A minibinder for a bacterial PadR-type transcription regulator

A tyrosine stands on one of our target's helices, offering its broad ring to a partner. Near it lie a glycine, a valine and a leucine, with several arginines close by. The target is a bacterial protein, Transcription regulator PadR N-terminal domain-containing protein, and the binder has 73 residues. All structures and binding outcomes here are computational estimates, and none has been measured.

Here is the target sequence: MTLALRGPFEATLLATVAALGDGASGLDVRRVIAERTGRSYAVGGIYTGLQRLETKGFVVARTDEPRAIRGGRTRRLFSITAIGVRALDDFRHRATLSWSLPSSLTPDPA

Here is the starting binder: SRRRLRRRMRRIIRRRARRYSRETGVSLDEISDALWELAGGNDDALSEFRAFRDFFGDDEELDEVERLAEALA

The two are predicted to dock like this:
Amino acid sequence: MTLALRGPFEATLLATVAALGDGASGLDVRRVIAERTGRSYAVGGIYTGLQRLETKGFVVARTDEPRAIRGGRTRRLFSITAIGVRALDDFRHRATLSWSLPSSLTPDPA
Amino acid sequence: SRRRLRRRMRRIIRRRARRYSRETGVSLDEISDALWELAGGNDDALSEFRAFRDFFGDDEELDEVERLAEALA
């Protein structure tokens, strides 16, 4: 697979979809990100990021059933795919390598 | 009139949502649904302004939408 996560934001979105399990709305994803990281992204950015992940095949979406209380409006629910799991794992491995310093290269205690 | 101000406010919001959809590929249905959820299912002007701000962030249209919402409150 030649497609990859663009950076930490896409990885955060994908990890959050995975953590939410059987289906996550964009608003659920935004709420969980704010709870876990303290960062409150504009909701539009969350929706754009989820669209990009869907285009790459890292998530799939289904339409949730309309709720009469909400005037029959529907929601899209996102779930991670096997390809998405691999992309997330690969991103984590690359981030871990760039974060890990050999003991011989620790010039400052910071 | 209040009716005219409300129509103008909603026209601005819809135009911005259409532009966002063209630029990003997010469907208008998804944007509309998100805005409605962010407003808490309420259609009063202040709720619509807050939803606009939460979805689009700091946006050049934000000041005008705020002014219209204040005039309608």
């Amino acid at each position: 697979m030649t497609l990859a996560l663009r950076g930490p934001f896409e990885a955060t979105l994908l990890a959050t979809v995975a953590a939410l399990g059987d289906g996550a709305s964009g608003l659920d994803v935004r709420r969980v990100i704010a709870e876990r990281t303290g960062r409150s992204y504009a909701v539009g950015g969350i929706y754009t990021g989820l669209q990009r992940l869907e285009t790459k095949g890292f998530v799939v979406a289904r339409t949730d059933e309309p709720r009469a209380i909400r005037g029959g409006r529907t929601r899209r629910l996102f779930s991670i795919t096997a390809i998405g799991v691999r992309a997330l794992d690969d991103f984590r491995h690359r981030a871990t390598l760039s974060w890990s310093l050999p003991s011989s290269l620790t010039p400052d205690p910071a | 009139s209040r009716r005219r101000l409300r129509r103008r406010m909603r026209r601005i919001i819809r135009r911005r949502a259409r532009r966002y959809s063209r630029e990003t590929g997010v469907s208008l249905d998804e944007i509309s649904d998100a805005l409605w959820e962010l407003a808490g299912g309420n259609d009063d002007a202040l709720s619509e302004f807050r939803a606009f701000r939460d979805f689009f962030g700091d946006d050049e249209e934000l000041d005008e939408v705020e002014r219209l919402a204040e005039a309608l409150a």

That tyrosine is target Tyr47, initially touched by binder Val26, Glu30, Ala34 and Phe55. The binder's first helix meets target Gly44 and Thr48, its second reaches Leu27 and the arginines, and its third makes backbone hydrogen bonds with Val43 and Gly44. Each trial makes one mutation in the working design, meaning the best binder so far.

We begin with p.Tyr20Phe, in the first helix. The binder's tyrosine rests against target Gly44 and hydrogen-bonds to its backbone and to Thr48. Predicted affinity rises, and Phe20 enters the working design. The ring stays against Gly44 without either hydrogen bond. Elsewhere, binder Glu37 loses a salt bridge to target Arg70, and binder Phe55 loses touch with Tyr47. These losses do not explain a gain, though a less polar ring may be easier to bury here.

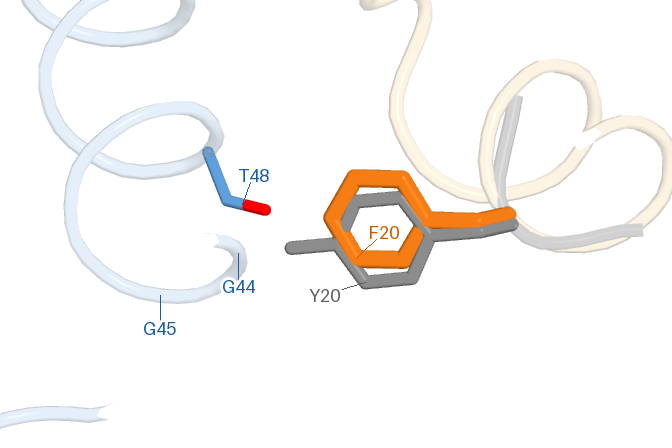
Here is p.Tyr20Phe, with the old side chain gray, the new one orange, and target Gly44, Gly45 and Thr48 blue. Only one of the repeated predictions is pictured each time, with dashes for its possible hydrogen bonds; only those that persist from model to model count as bonds in the text.

Next comes p.Asp54Pro, in the third helix, where the aspartate's backbone hydrogen-bonds to that of target Val43. The mutation is predicted to be very damaging, so Asp54 stays. No reliable bound arrangement emerges. Proline restricts the backbone and lacks an amide hydrogen, which probably upsets the pairing between the chains.

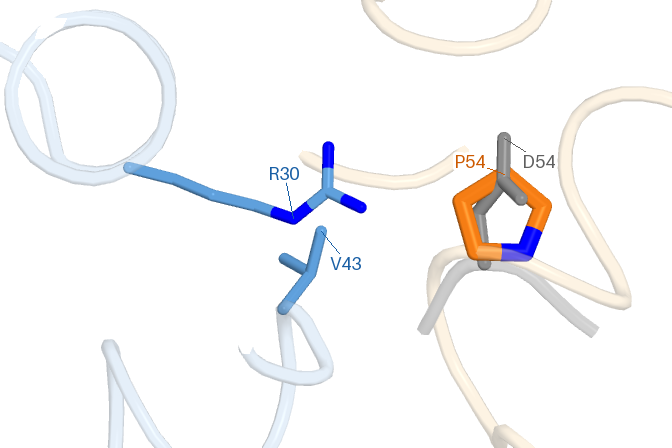
The site of p.Asp54Pro is shown with target Arg30 and Val43.

In the fourth helix, p.Val65Ile changes a residue with no lasting hold on the target. It is predicted to be harmless but brings no gain, and we keep valine. Isoleucine makes no consistent contact either, presumably because it lies outside the interface.

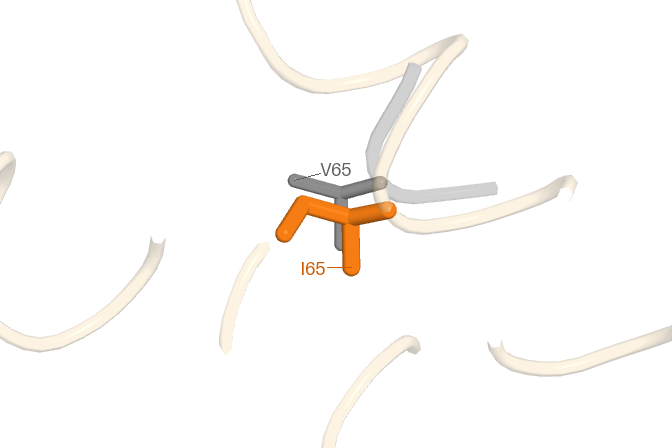
In this view of p.Val65Ile, no target residue is near enough to draw.

The loop after the first helix hosts p.Gly25Ala, at a glycine that only grazes target Gln51. Predicted affinity is about the same, and Gly25 remains. Alanine grazes Gln51 too. Binder Asp33 gains a hydrogen bond to the backbone of target Thr74, and binder Phe55 regains Tyr47, with no evident net benefit.

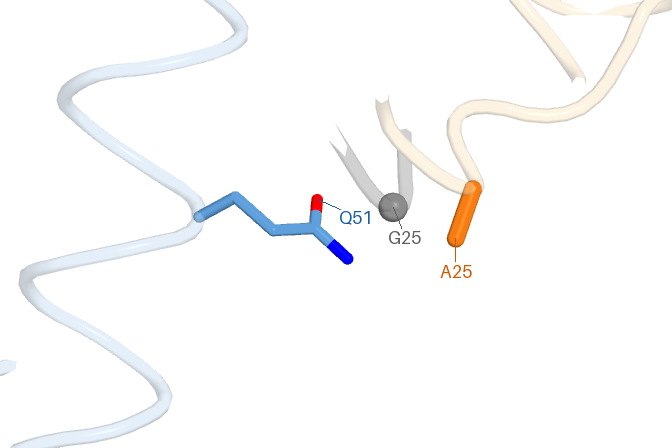
Target Gln51 appears beside p.Gly25Ala.

Moving to the second helix, we try p.Ser32Asp, where serine lightly brushes target Arg73. The change is predicted to be tolerated, without an advantage to carry forward. Aspartate also just brushes the arginine, perhaps too loosely for their opposite charges to matter.

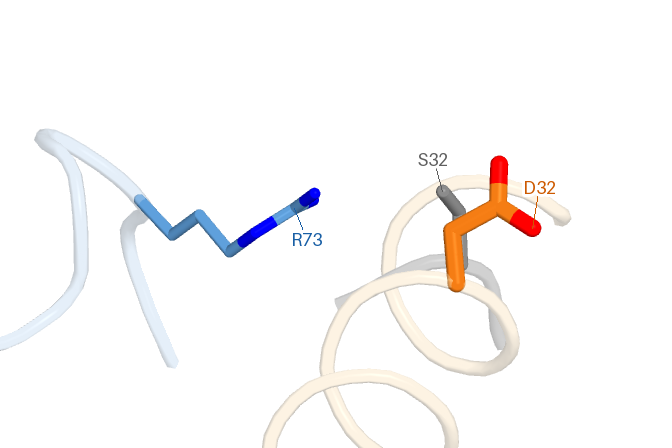
This close-up shows p.Ser32Asp with target Arg73.

Now consider p.Phe55Tyr, in the third helix. The phenylalanine lies against target Val43 and Gly44 and shares a backbone hydrogen bond with Gly44. This variant is predicted to bind more weakly and is set aside. Tyrosine keeps those contacts, and binder Ser32 even gains a hydrogen bond to target Arg73. The contacts leave the loss unexplained, but the hydroxyl may be costly on so nonpolar a patch.

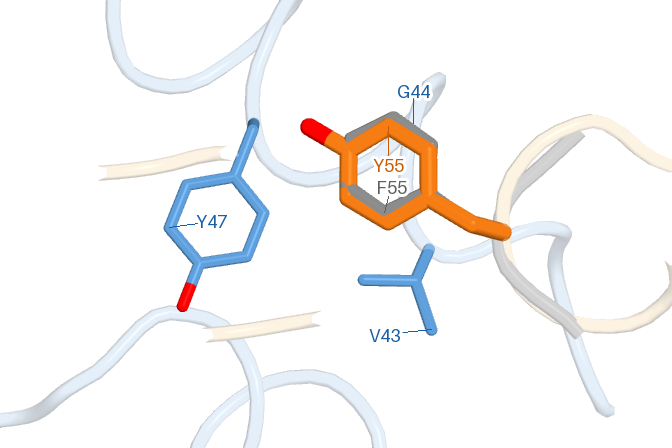
Target Val43, Gly44 and Tyr47 are drawn around p.Phe55Tyr.

With p.Ala34Val, we enlarge a second-helix side chain that touches target Tyr47. The calculation favors it, and Val34 joins Phe20 in the working design. Valine reaches target Leu27 as well as Tyr47, while binder Asp33 loses a salt bridge to target Arg73. The added methyl groups likely fill a hydrophobic space between the leucine and the tyrosine.

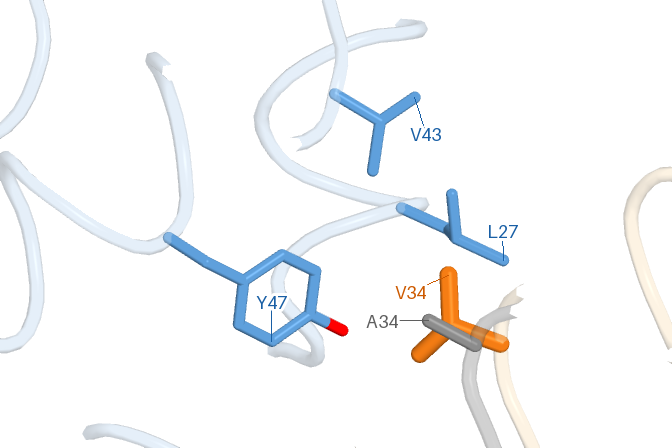
We see p.Ala34Val with target Leu27, Val43 and Tyr47.

The next trial, p.Phe52Tyr, alters a third-helix ring that has no persistent contact with the target. Predicted affinity hardly moves, so Phe52 is retained. Tyrosine finds no steady partner either, suggesting that a hydroxyl matters little at this position.

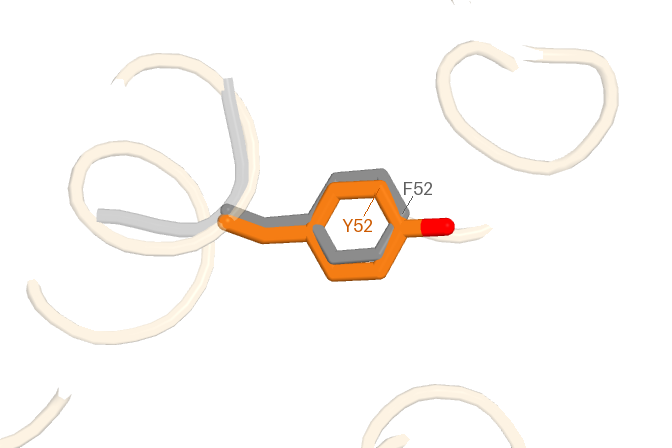
The mutation p.Phe52Tyr is shown with no target residue in drawing range.

With p.Phe55Ala, we remove the ring that covers target Val43 and Gly44. Predicted affinity falls steeply, and the working design is unchanged. The binder can no longer be placed with confidence. Alanine has the same backbone groups, so the ring is probably needed both to bury surface and to position the hydrogen bond with Gly44.

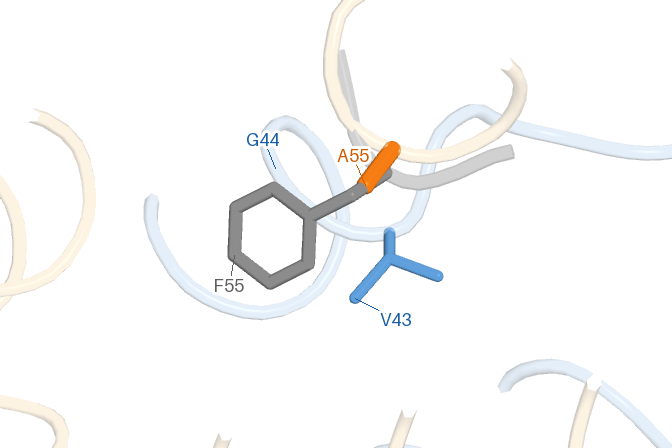
Target Val43 and Gly44 accompany p.Phe55Ala.

Back in the second helix, p.Glu37Tyr replaces a glutamate that leans on target Leu27 and now forms a salt bridge with Arg75. This is strongly disfavored by the calculation, and Glu37 stays. The modelled complex is too uncertain to read contacts from. Losing the negative charge may be responsible, as may the bulk of a rigid ring.

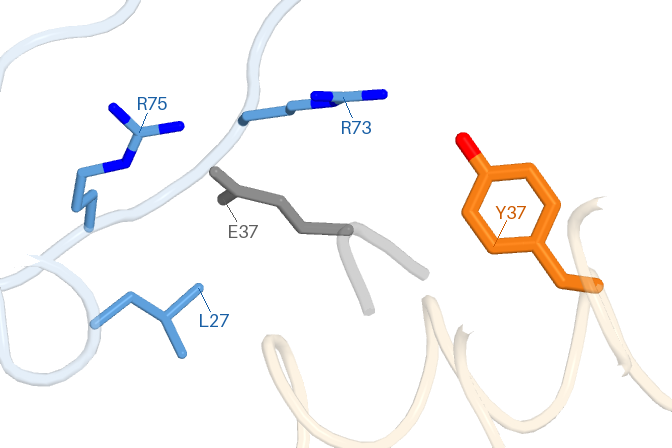
The p.Glu37Tyr variant is laid onto the working design's pose, with target Leu27, Arg73 and Arg75.

In the first helix, p.Thr24Asn changes the residue lying against target Thr48. The predicted effect is neutral, and we stay with threonine. Asparagine keeps the contact, and binder Asp33 recovers its salt bridge to target Arg73. Either small polar side chain seems to serve.

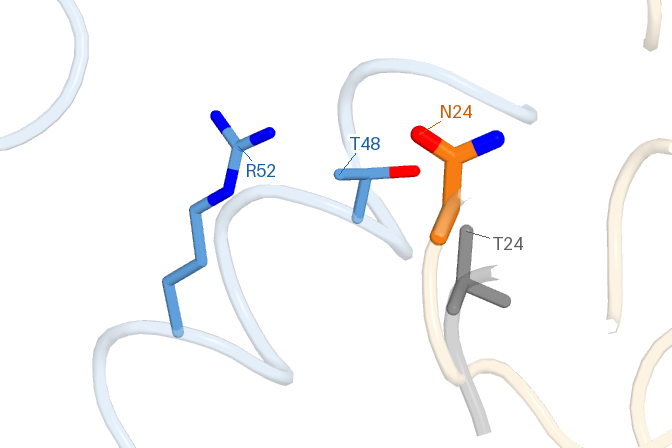
This view places p.Thr24Asn beside target Thr48 and Arg52.

Then p.Val34Ile adds a carbon to the side chain touching target Leu27 and Tyr47. It is predicted to be harmful, so Val34 remains. Isoleucine keeps Tyr47 but loses Leu27, although binder Phe55 gains a backbone hydrogen bond to target Val43. We can infer a narrow size preference, with alanine too short and isoleucine too large to sit as valine does.

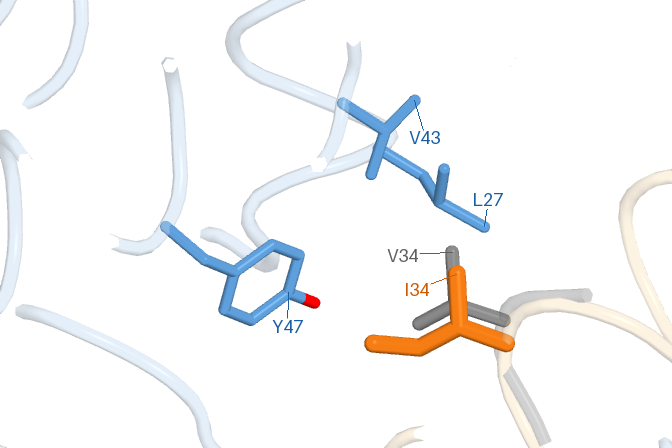
Target Leu27, Val43 and Tyr47 frame p.Val34Ile.

The mutation p.Phe55Asn puts a small amide where the ring meets target Val43 and Gly44. The variant is predicted to bind far more weakly and is dropped. It yields no trustworthy placement on the target. A short polar group is presumably a poor substitute for a broad hydrophobic face.

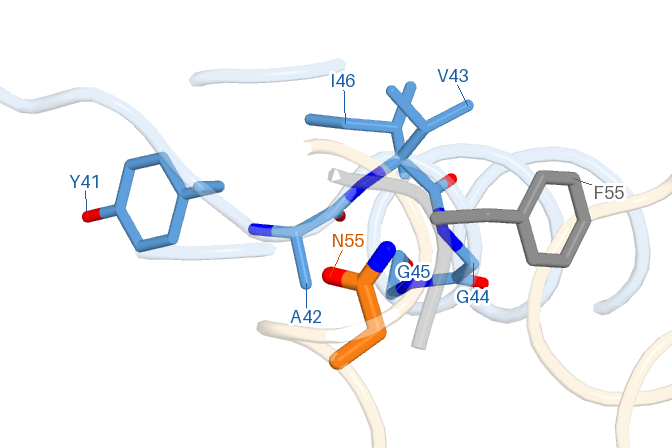
The p.Phe55Asn variant is overlaid on the working design's pose, with target residues Tyr41 through Ile46.

With p.Phe20His, we exchange the first-helix ring resting on target Gly44 for a smaller, more polar one. Predicted affinity falls, and we keep Phe20. Histidine still touches Gly44, and binder Asp33 gains its salt bridge to target Arg73. Since tyrosine and histidine both trail phenylalanine, the flat surface over this glycine seems to prefer a wholly nonpolar ring.

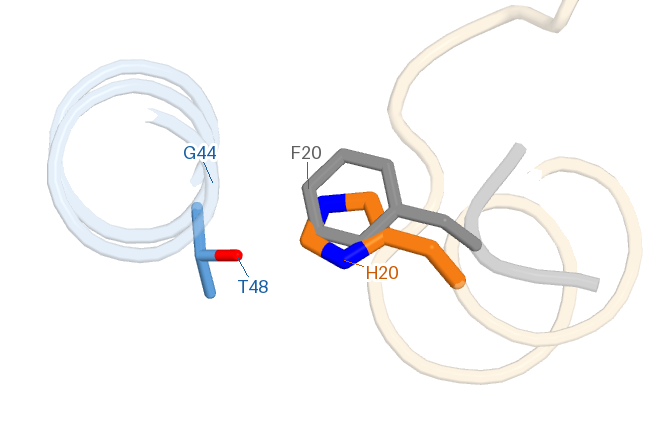
Here p.Phe20His appears with target Gly44 and Thr48.

Next, p.Phe55Val offers target Val43 and Gly44 a branched hydrophobic side chain in place of the ring they touch. The calculation heavily disfavors it, leaving Phe55 in place. No dependable binding geometry is found. Hydrophobicity alone appears insufficient, and the reach and flatness of phenylalanine probably count too.

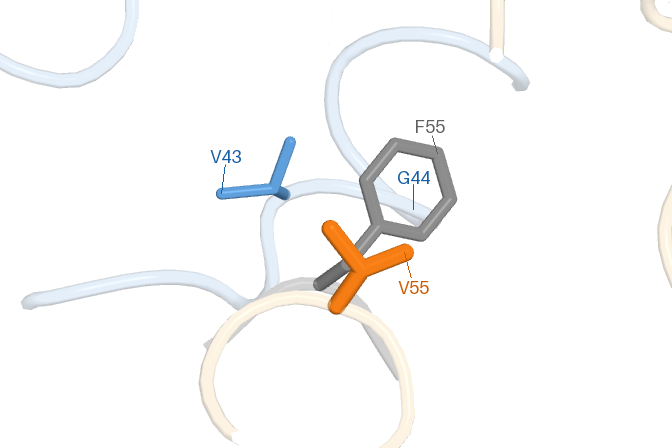
This close-up of p.Phe55Val includes target Val43 and Gly44.

In the loop between the first two helices, p.Val26Gln changes a valine that sits against target Tyr47. It is predicted to be severely harmful and is not kept. How this variant would dock is unclear. A longer, polar glutamine likely cannot give the tyrosine the compact nonpolar cover that valine provides.

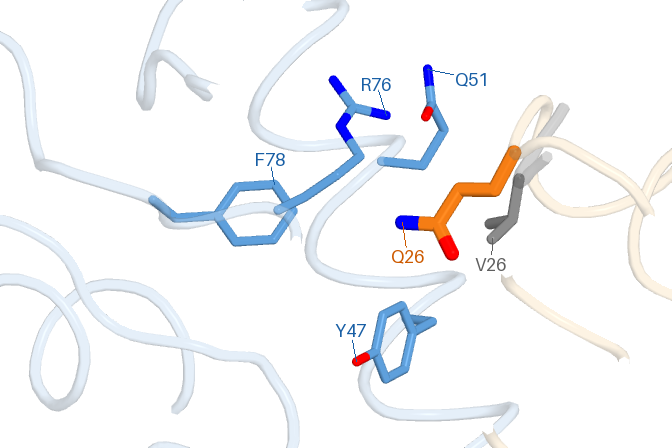
Target Tyr47, Gln51, Arg76 and Phe78 are shown with p.Val26Gln.

With p.Glu37Lys, we reverse the charge of the residue that touches target Leu27 and pairs with Arg75. Predicted affinity drops sharply, so glutamate stays. The calculation settles on no convincing complex. Lysine may be repelled by the arginines, and together with the tyrosine result, this suggests that the negative charge matters.

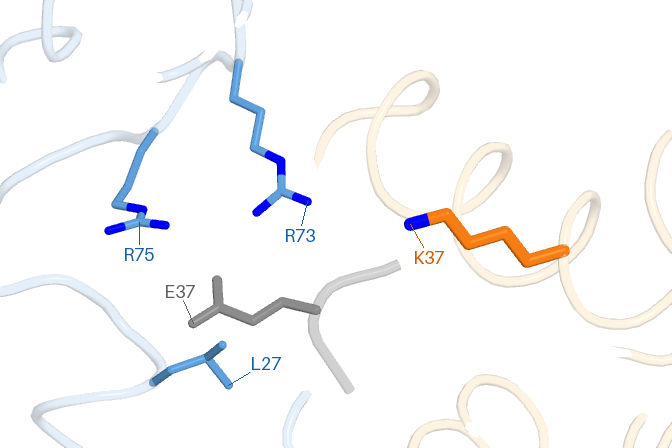
The p.Glu37Lys variant is superimposed on the working design's pose, with target Leu27, Arg73 and Arg75.

In the third helix, p.Phe56Thr swaps out a ring that only skims target Ala42. The variant is predicted to bind more weakly, and we keep Phe56. Threonine skims Ala42 as well, but binder Val34 loses target Leu27, and binder Asp54 loses its backbone hydrogen bond with target Val43. The ring may therefore act indirectly, supporting the fold that positions other interface residues.

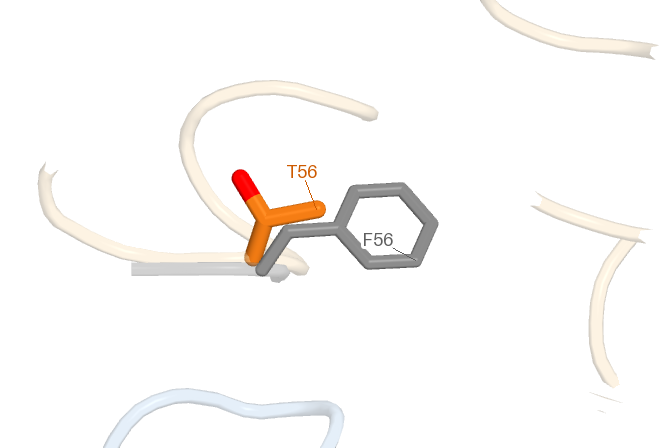
This view shows p.Phe56Thr, with no target residue close enough to include.

Returning to the second helix, p.Asp33Gln replaces an aspartate lying against target Arg73. This is predicted to be highly damaging, and Asp33 is retained. Glutamine scarcely reaches Arg73, and the binder shifts on the target. The short acid may help hold the helix against the target's arginine-rich loop, though charge and length change together here.

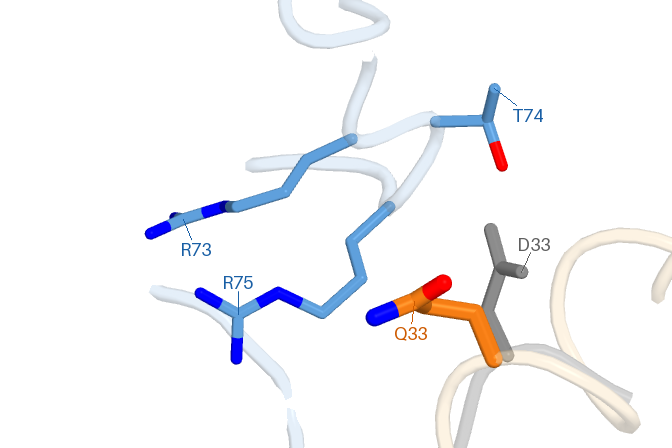
Target Arg73, Thr74 and Arg75 are drawn beside p.Asp33Gln.

The overall best design carries p.Tyr20Phe and p.Ala34Val. It is predicted to bind far more tightly than the starting binder, and its interface is modelled with confidence.

Here is its sequence: SRRRLRRRMRRIIRRRARRFSRETGVSLDEISDVLWELAGGNDDALSEFRAFRDFFGDDEELDEVERLAEALA

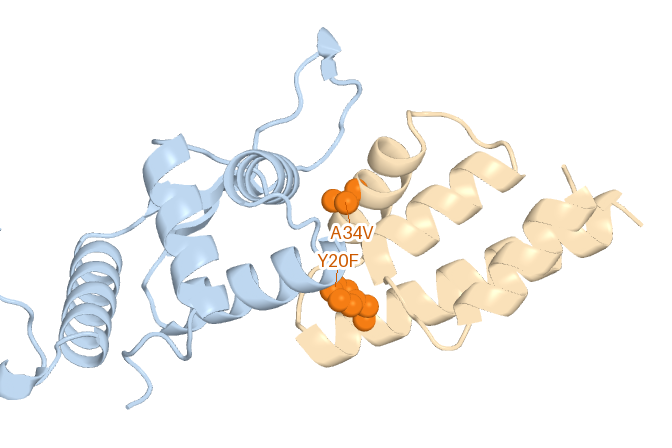
The whole final complex shows the target in pale blue and the binder in pale orange, with the side chains from p.Tyr20Phe and p.Ala34Val as orange spheres.

So what does this target want from a binder? The predictions favor a closely fitted nonpolar center. Binder Phe20 and Phe55 lay plain aromatic rings over target Gly44, with Phe55 also covering Val43. More polar rings are disfavored at both positions, and small side chains at 55 are strongly disfavored. Binder Val26 and Val34 give target Tyr47 compact hydrophobic partners. A long polar side chain is best avoided at 26, while at 34 valine, which also reaches target Leu27, is favored over both alanine and isoleucine.

Around that center, the predictions favor acids facing the target's arginines, with binder Asp33 against Arg73 and binder Glu37 paired with Arg75. Binder Glu30 pairs with target Arg76 as well, though no trial tests it. They also favor preserving the backbone hydrogen bonds from binder Asp54 and Phe55 to target Val43 and Gly44, and keeping the binder's neighboring Phe56. Modest changes at binder positions 24, 25, 32, 52 and 65 make little predicted difference, whereas the calculation warns against proline at 54 and against giving up the acid at 33 or 37.